# A nanobody against a Rosaceae lipid-transfer protein

A lone arginine stands out among the prolines, threonines and aliphatic residues of the site considered here, on a non-specific lipid-transfer protein from Rosaceae. The binder is a nanobody (VHH). All structures and changes in binding come from computation, not experiment.

Target: MARFEVSARGFAFTVLLVSMVVTTPYATNATITCGEVTALLTPCIPFGVLGGIVPPDCCAGIKGLNAAQNTTEDRRIACTCIQEGAARIPLIDYDRINTLGDLCGSPCPYKVYPSTDCSQVS

Starting nanobody: QVQLVESGGGLVQAGGSLRLSCVVSGSISSINIMGWYRQAPGKQRELVAAIAHTGTTGYVDSVKGRFTISKDNAKKTVYLQMNSLKPEDTADYFCNLLDLASDFTEVWGQGTQVTVSS

Computed backbone of the complex, before any changes:
């Protein structure tokens, strides 16, 4: 009798936790930071400067960044982080870095150039 | 304070080889890009090769297949192996550190001259 009650409580808790998690937005209380953006996109810098083959860890970073941009605020912050970071990298090729989303199969909803107004990113 | 000291430059015949070394002194973050730039007289400094802390490398087209960038983390040294050298490779070669954890702080070495005679 007690074994069935414990098993039922175990299943009920597991089912309830799964149901509650299904509705929980990922990273709803976390705001993306420039430190996180930099860490994700660092493997892309040699491609952005020199071209060539896109490194696999660069594409992993692009996918991680796109997954972390859940709100308009996230996208504006990420846009600003990328813009400021790229401006400090000698000989960065903006057209090339803007192709990375498509090359990695993780399209980015905005392009970043020195002229981009990141506050208007939606 | 971080300093970069290059060595290994010199005079070499076309088709020859040199290995440049860049020794890092001081404390560097684990998140960085190191590279080699070169500057010929009257020309702008251009990137030759770069290596990220992850091991990812990149090269300008004119040196691909001839130059190899590598690093030894234990010795805090970045190398540029230059093979099949051509007269157009003649330049001052500078080591560069871009520290991505410290607001993109950039450090330059003083350079080492490479002269390739025909």
């Amino acid at each position: 009798m007690a074994r069935f009650e414990v098993s039922a409580r175990g299943f009920a808790f597991t089912v309830l936790l799964v149901s509650m998690v299904v509705t929980t937005p990922y990273a709803t209380n976390a705001t993306i930071t420039c430190g996180e953006v930099t860490a994700l996109l660092t493997p892309c810098i040699p491609f952005g400067v020199l071209g060539g083959i896109v490194p696999p860890d660069c594409c992993a970073g692009i996918k991680g960044l796109n997954a972390a941009q859940n709100t308009t605020e996230d996208r504006r912050i990420a846009c600003t982080c990328i813009q400021e970071g790229a401006a400090r990298i000698p000989l960065i090729d903006y057209d090339r870095i803007n192709t990375l989303g498509d090359l990695c199969g993780s399209p980015c909803p905005y392009k970043v150039y020195p002229s981009t107004d990141c506050s208007q990113v939606s | 304070q971080v300093q970069l000291v290059e060595s290994g430059g010199g005079l070499v015949q076309a088709g020859g080889s040199l290995r440049l070394s860049c020794v890092v002194s001081g404390s560097i973050s684990s998140i960085n890009i190191m590279g080699w730039y070169r500057q010929a007289p009257g020309k702008q400094r251009e990137l030759v090769a770069a290596i990220a802390h992850t091991g990812t490398t990149g090269y300008v087209d004119s040196v691909k297949g001839r130059f190899t960038i590598s690093k030894d983390n234990a010795k805090k040294t970045v190398y540029l192996q230059m093979n099949s050298l051509k007269p157009e490779d003649t330049a001052d070669y500078f080591c560069n550190l871009l520290d991505l954890a410290s607001d993109f702080t950039e450090v330059w070495g003083q350079g080492t001259q490479v002269t390739v005679s025909s």

Numbering is sequential along each chain, without an antibody scheme. Mutations are always in the binder, and each candidate is compared with the template, the best design so far.

Initially, binder I33, H53 and L100 cover target T42 and I45, while binder T56 and framework L47 meet target P46, P55, V49 and L50. CDR3 reaches the arginine, target R88, through D103 and F104.

## CDR1, CDR2 and the central helix

The first candidate carries A50H, at a CDR2 alanine that grazes target L50. The mutation makes predicted binding weaker. No reliable pose emerges, perhaps because a bulky, polar ring fits poorly against this nonpolar patch.

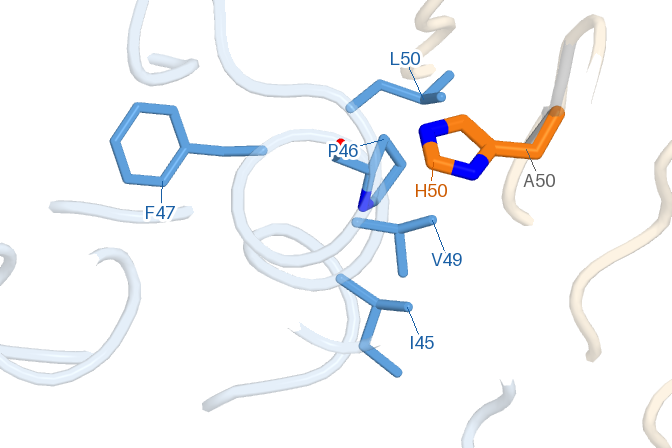
A50H overlaid on the template's pose near target P46, V49 and L50, with the old side chain gray, the new one orange and target residues blue. Only one of the repeated predictions is pictured each time, with dashes for its possible hydrogen bonds; the text counts only contacts that most of the models share.

I33S/Y59V/D103Y/E106F spans all three loops. I33 rests on target I45, D103 makes a backbone hydrogen bond to target R88, and Y59 and E106 skim target L50 and P90, respectively. After these mutations, the binder is expected to lose affinity. Its placement becomes uncertain; serine may cover I45 poorly, but no single mutation can be blamed.

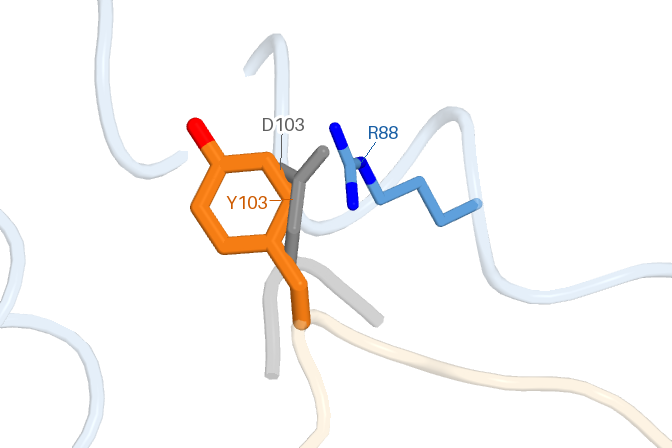
D103Y beside target R88.

I31N/A52V alters a CDR1 residue that brushes target T42 and a CDR2 residue with no stable contact. Computed binding goes up, and this becomes the template. N31 hydrogen-bonds to target T42 and V52 packs against target T42 and P46, although binder T56 loses target P46 and binder F104 loses target T38. The amide suits a threonine hydroxyl and valine plausibly fills a gap, but their contributions are not separated.

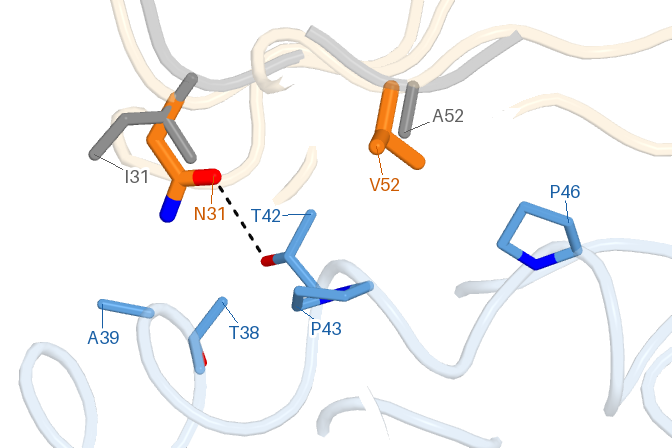
A52V and I31N with target T38, A39, T42, P43 and P46.

## CDR2 and the proline-rich surface

Y59W enlarges an aromatic residue in marginal contact with target L50. It makes modelled binding weaker. The complex has no dependable pose, so poor accommodation of the larger ring is only a guess.

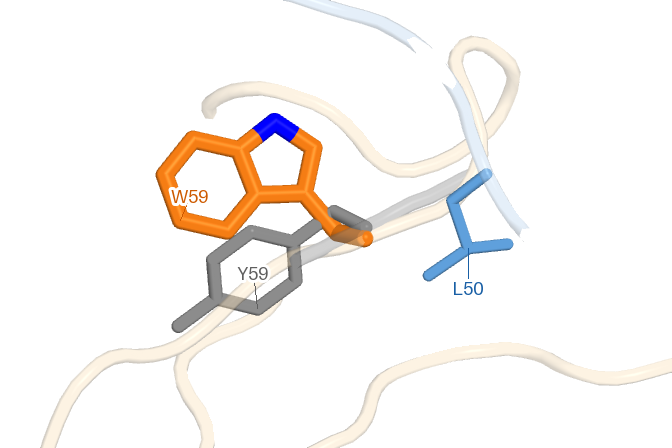
Y59W overlaid on the template's pose beside target L50.

G58I adds a side chain where glycine lightly touches target P46 and L50. The binder then shows a large predicted loss of affinity. It cannot be placed with confidence, suggesting that the position lacks room or needs glycine's backbone freedom.

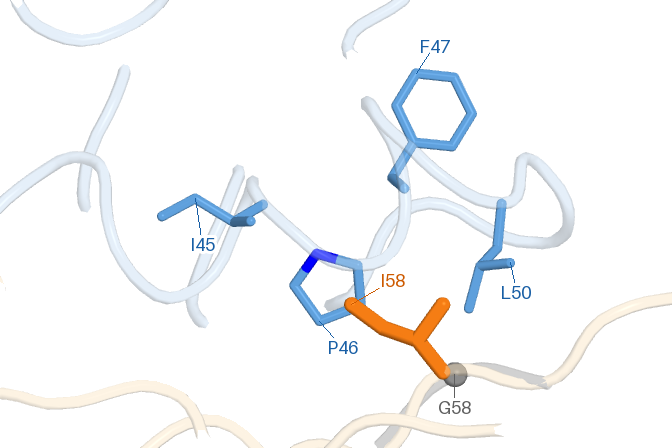
G58I overlaid on the template's pose near target I45, P46, F47 and L50.

T54S removes a methyl group from a residue at the fringe of target P43 and D57. Computed binding rises sharply, and the mutation is carried forward. Serine keeps the same faint contacts, which leave the gain unexplained; it may let the loop settle more easily.

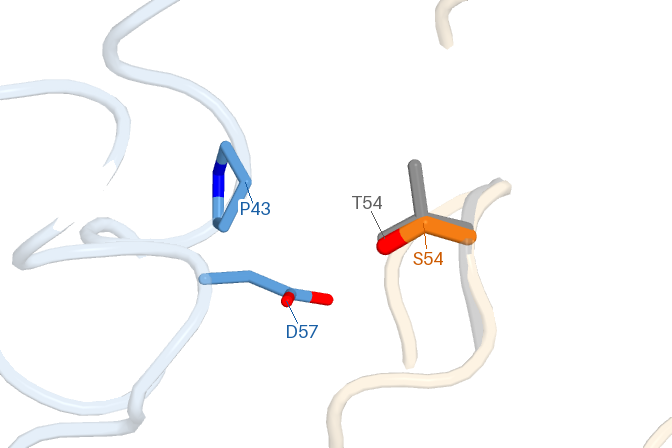
T54S with target P43 and D57.

## CDR3 and the region around target R88

F104Y adds a hydroxyl to the ring lying against target G85, R88 and I89. It makes predicted binding stronger and joins the template. Tyrosine keeps all three partners, with no new hydrogen bond evident. Its polar tip may be better suited to the arginine's surroundings.

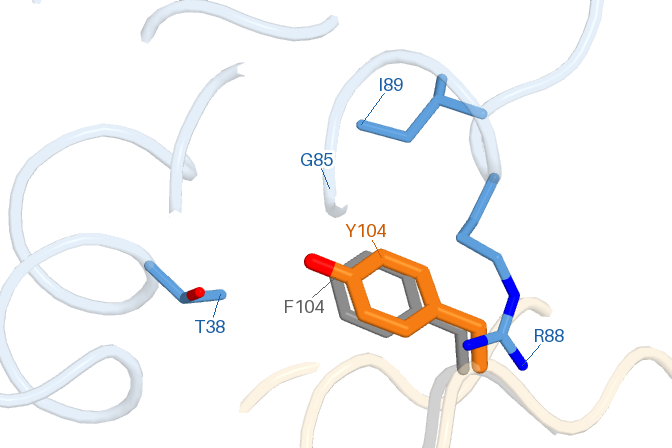
F104Y with target T38, G85, R88 and I89.

H53G/E106D shortens two side chains: H53, which by now has no persistent contact, and E106, which grazes target P90. Afterward, the binder is expected to have lower affinity than the template. Neither new residue holds a contact, though binder T56 gains packing on target P43. These small shifts do not identify the cause.

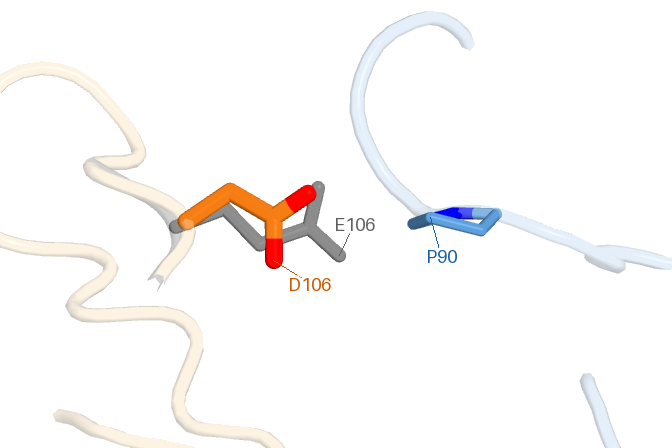
E106D near target P90.

L98I moves the branch point of a CDR3 side chain that rests on target I89. Modelled binding falls steeply. Isoleucine packs on target P90 instead, so leucine's shape probably fits better in this version of the loop.

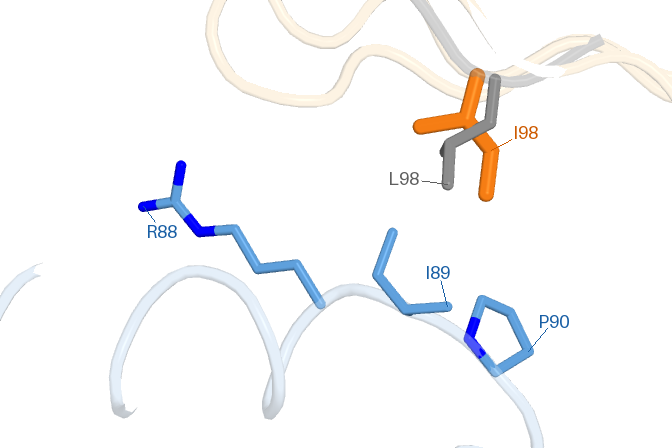
L98I with target R88, I89 and P90.

I33L/H53G/L98I/A101G retests two mutations alongside two new ones. I33 lies on target I45 and L98 on target I89, while H53 and A101 have no lasting contacts. The combination makes predicted binding stronger, and all four enter the template.

L33 retains target I45, I98 only skims target R88, I89 and P90, and neither glycine engages the target. Binder N31 trades its hydrogen bond to target T42 for packing on target T38 and A39, and binder T56 gains target P43. Binder L100 leaves target T42, and binder D103 loses its backbone bond to target R88. The glycines may let the loops reseat. No mutation earns individual credit, but the cost of L98I evidently depends on its context.

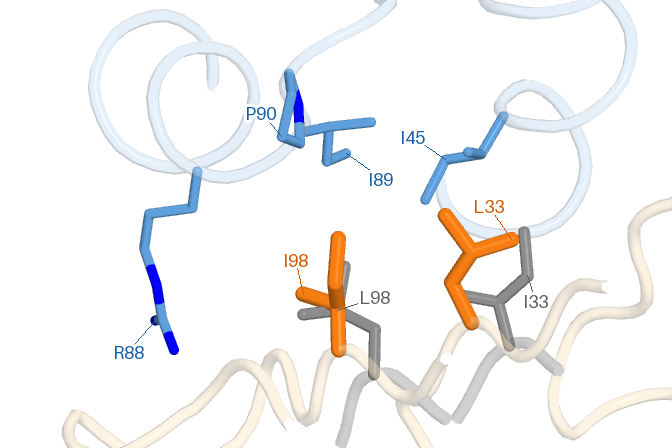
L98I and I33L with target I45, R88, I89 and P90.

## Loop positions near target P43, P55 and R88

S54D places a charge on the CDR2 residue that brushes target P43. After this mutation, the binder shows a large loss of computed affinity. No trustworthy pose remains. Repulsion from nearby target D57 is plausible and, with T54S, points to a preference for a small, neutral residue.

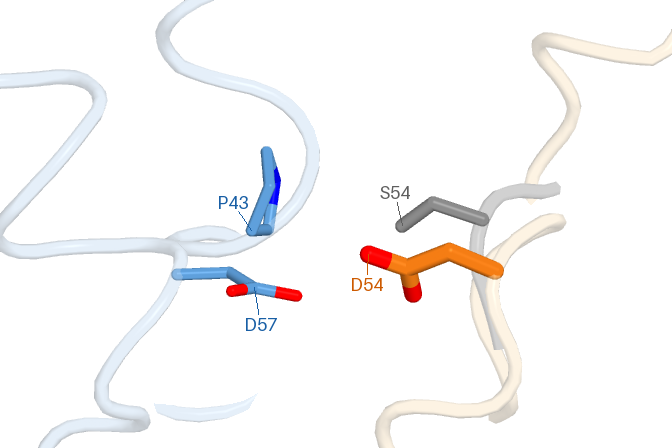
S54D near target P43 and D57.

T56I changes a CDR2 threonine that packs against target P43 and P55. Predicted binding drops sharply. The pose is again unresolved. Although prolines offer nonpolar surface, isoleucine may be too large here, or the hydroxyl may support the loop.

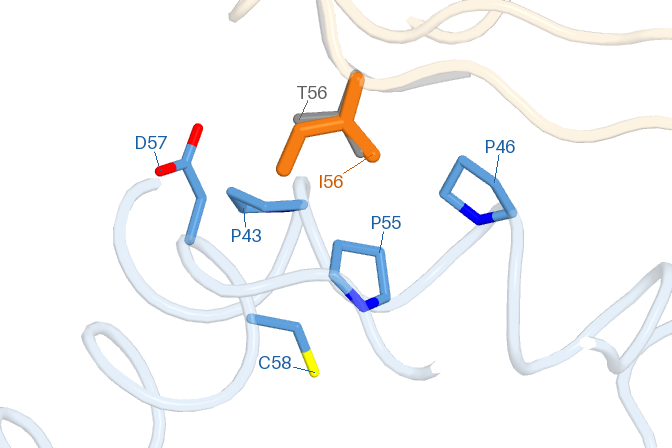
T56I overlaid on the template's pose near target P43, P46, P55 and D57.

S102A removes a CDR3 hydroxyl from a residue in slight contact with target R88. It leaves modelled binding about the same, and the template keeps serine. Alanine makes no steady contact, suggesting that the original one contributes little.

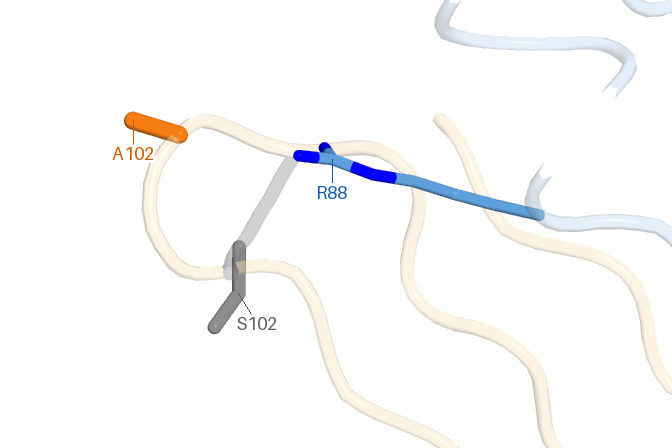
S102A near target R88.

## The flanks of target I45 and P46

T57I/G58P/Y59F/D103L rewrites three consecutive CDR2 residues that lightly touch target P46 and L50, plus D103, now without a stable partner. The binder then shows a large loss of expected affinity. No convincing pose is found. Replacing G58 again coincides with a steep decline, though the other mutations may contribute.

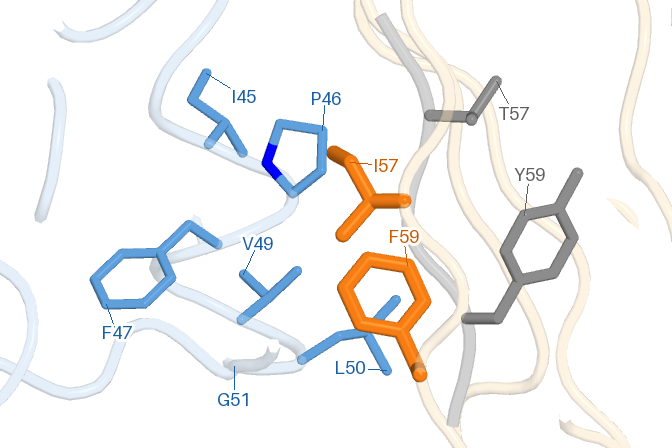
Y59F and T57I overlaid on the template's pose near target I45, P46, V49 and L50.

L33I/Y59R restores the original residue over target I45 and puts a charge where tyrosine grazes target L50. Computed binding goes down. Both positions keep their contacts, so the cause is unclear; leucine may fit better, or arginine may suit the nonpolar neighbor poorly.

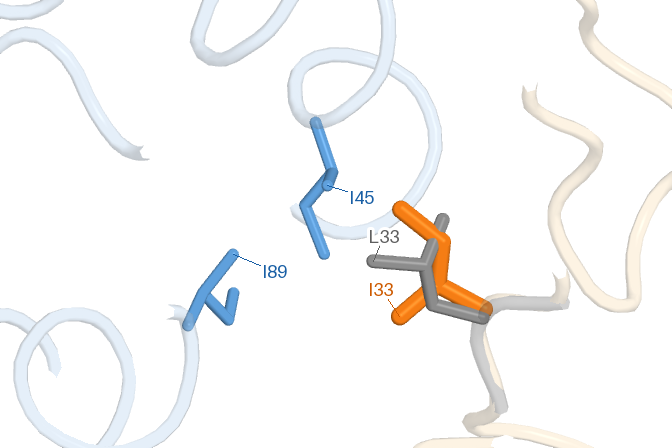
L33I with target I45 and I89.

N31I/N32R/V52T/I98L touches all three loops. N31 lies against target T38 and A39, N32 brushes target T42, V52 covers target T42 and P46, and I98 skims target R88, I89 and P90. The set makes predicted binding weaker.

I31 keeps only target A39, R32 and T52 retain their predecessors' contacts, and L98 packs on target P90. Binder L33 gains target P46, but binder Y37 and L100 lose target L91 and I89, respectively. Reduced coverage of that hydrophobic loop may explain the decline.

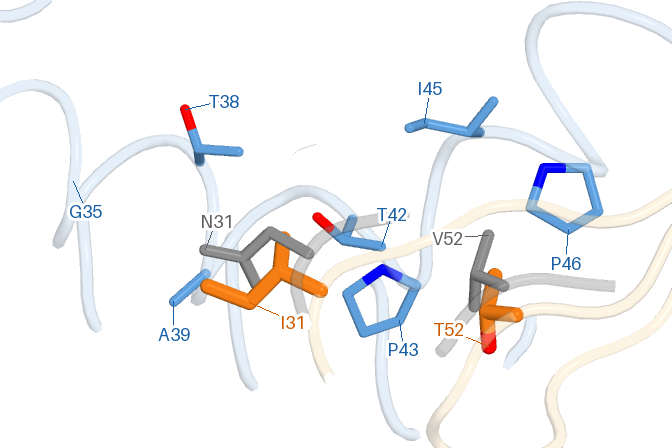
V52T and N31I with target T38, A39, T42 and P46.

## The resulting interface

The best design carries I31N/I33L/A52V/H53G/T54S/L98I/A101G/F104Y. It has a confidently modelled interface and is predicted to bind far better than the starting nanobody.

Final sequence: QVQLVESGGGLVQAGGSLRLSCVVSGSISSNNLMGWYRQAPGKQRELVAAIVGSGTTGYVDSVKGRFTISKDNAKKTVYLQMNSLKPEDTADYFCNLIDLGSDYTEVWGQGTQVTVSS

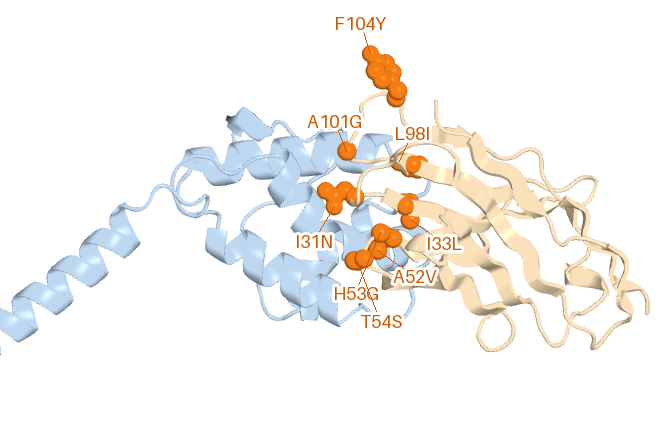
The final complex, with the target pale blue, the binder pale orange and side chains that differ from the start as orange spheres.

The predictions favor close packing by modestly sized, uncharged side chains. On the target's helical face, binder N31 meets T38 and A39, binder L33 covers I45, and binder V52 spans T42 and P46. Binder T56 bridges target P43 and P55. Larger hydrophobic surfaces complete the interface: framework L47 on target V49, L50 and L91, framework Y37 on target L91, and CDR3 L100 on target I89.

Single mutations support a small, neutral serine at binder position 54 and tyrosine over phenylalanine at 104, although neither is among the final firm contacts. Hydrogen bonds to target T42 and R88 appear dispensable, and the choice at binder position 98 depends on the accompanying mutations. The predictions disfavor added bulk at binder positions 50, 56, 58 and 59, and a negative charge at 54, near target D57.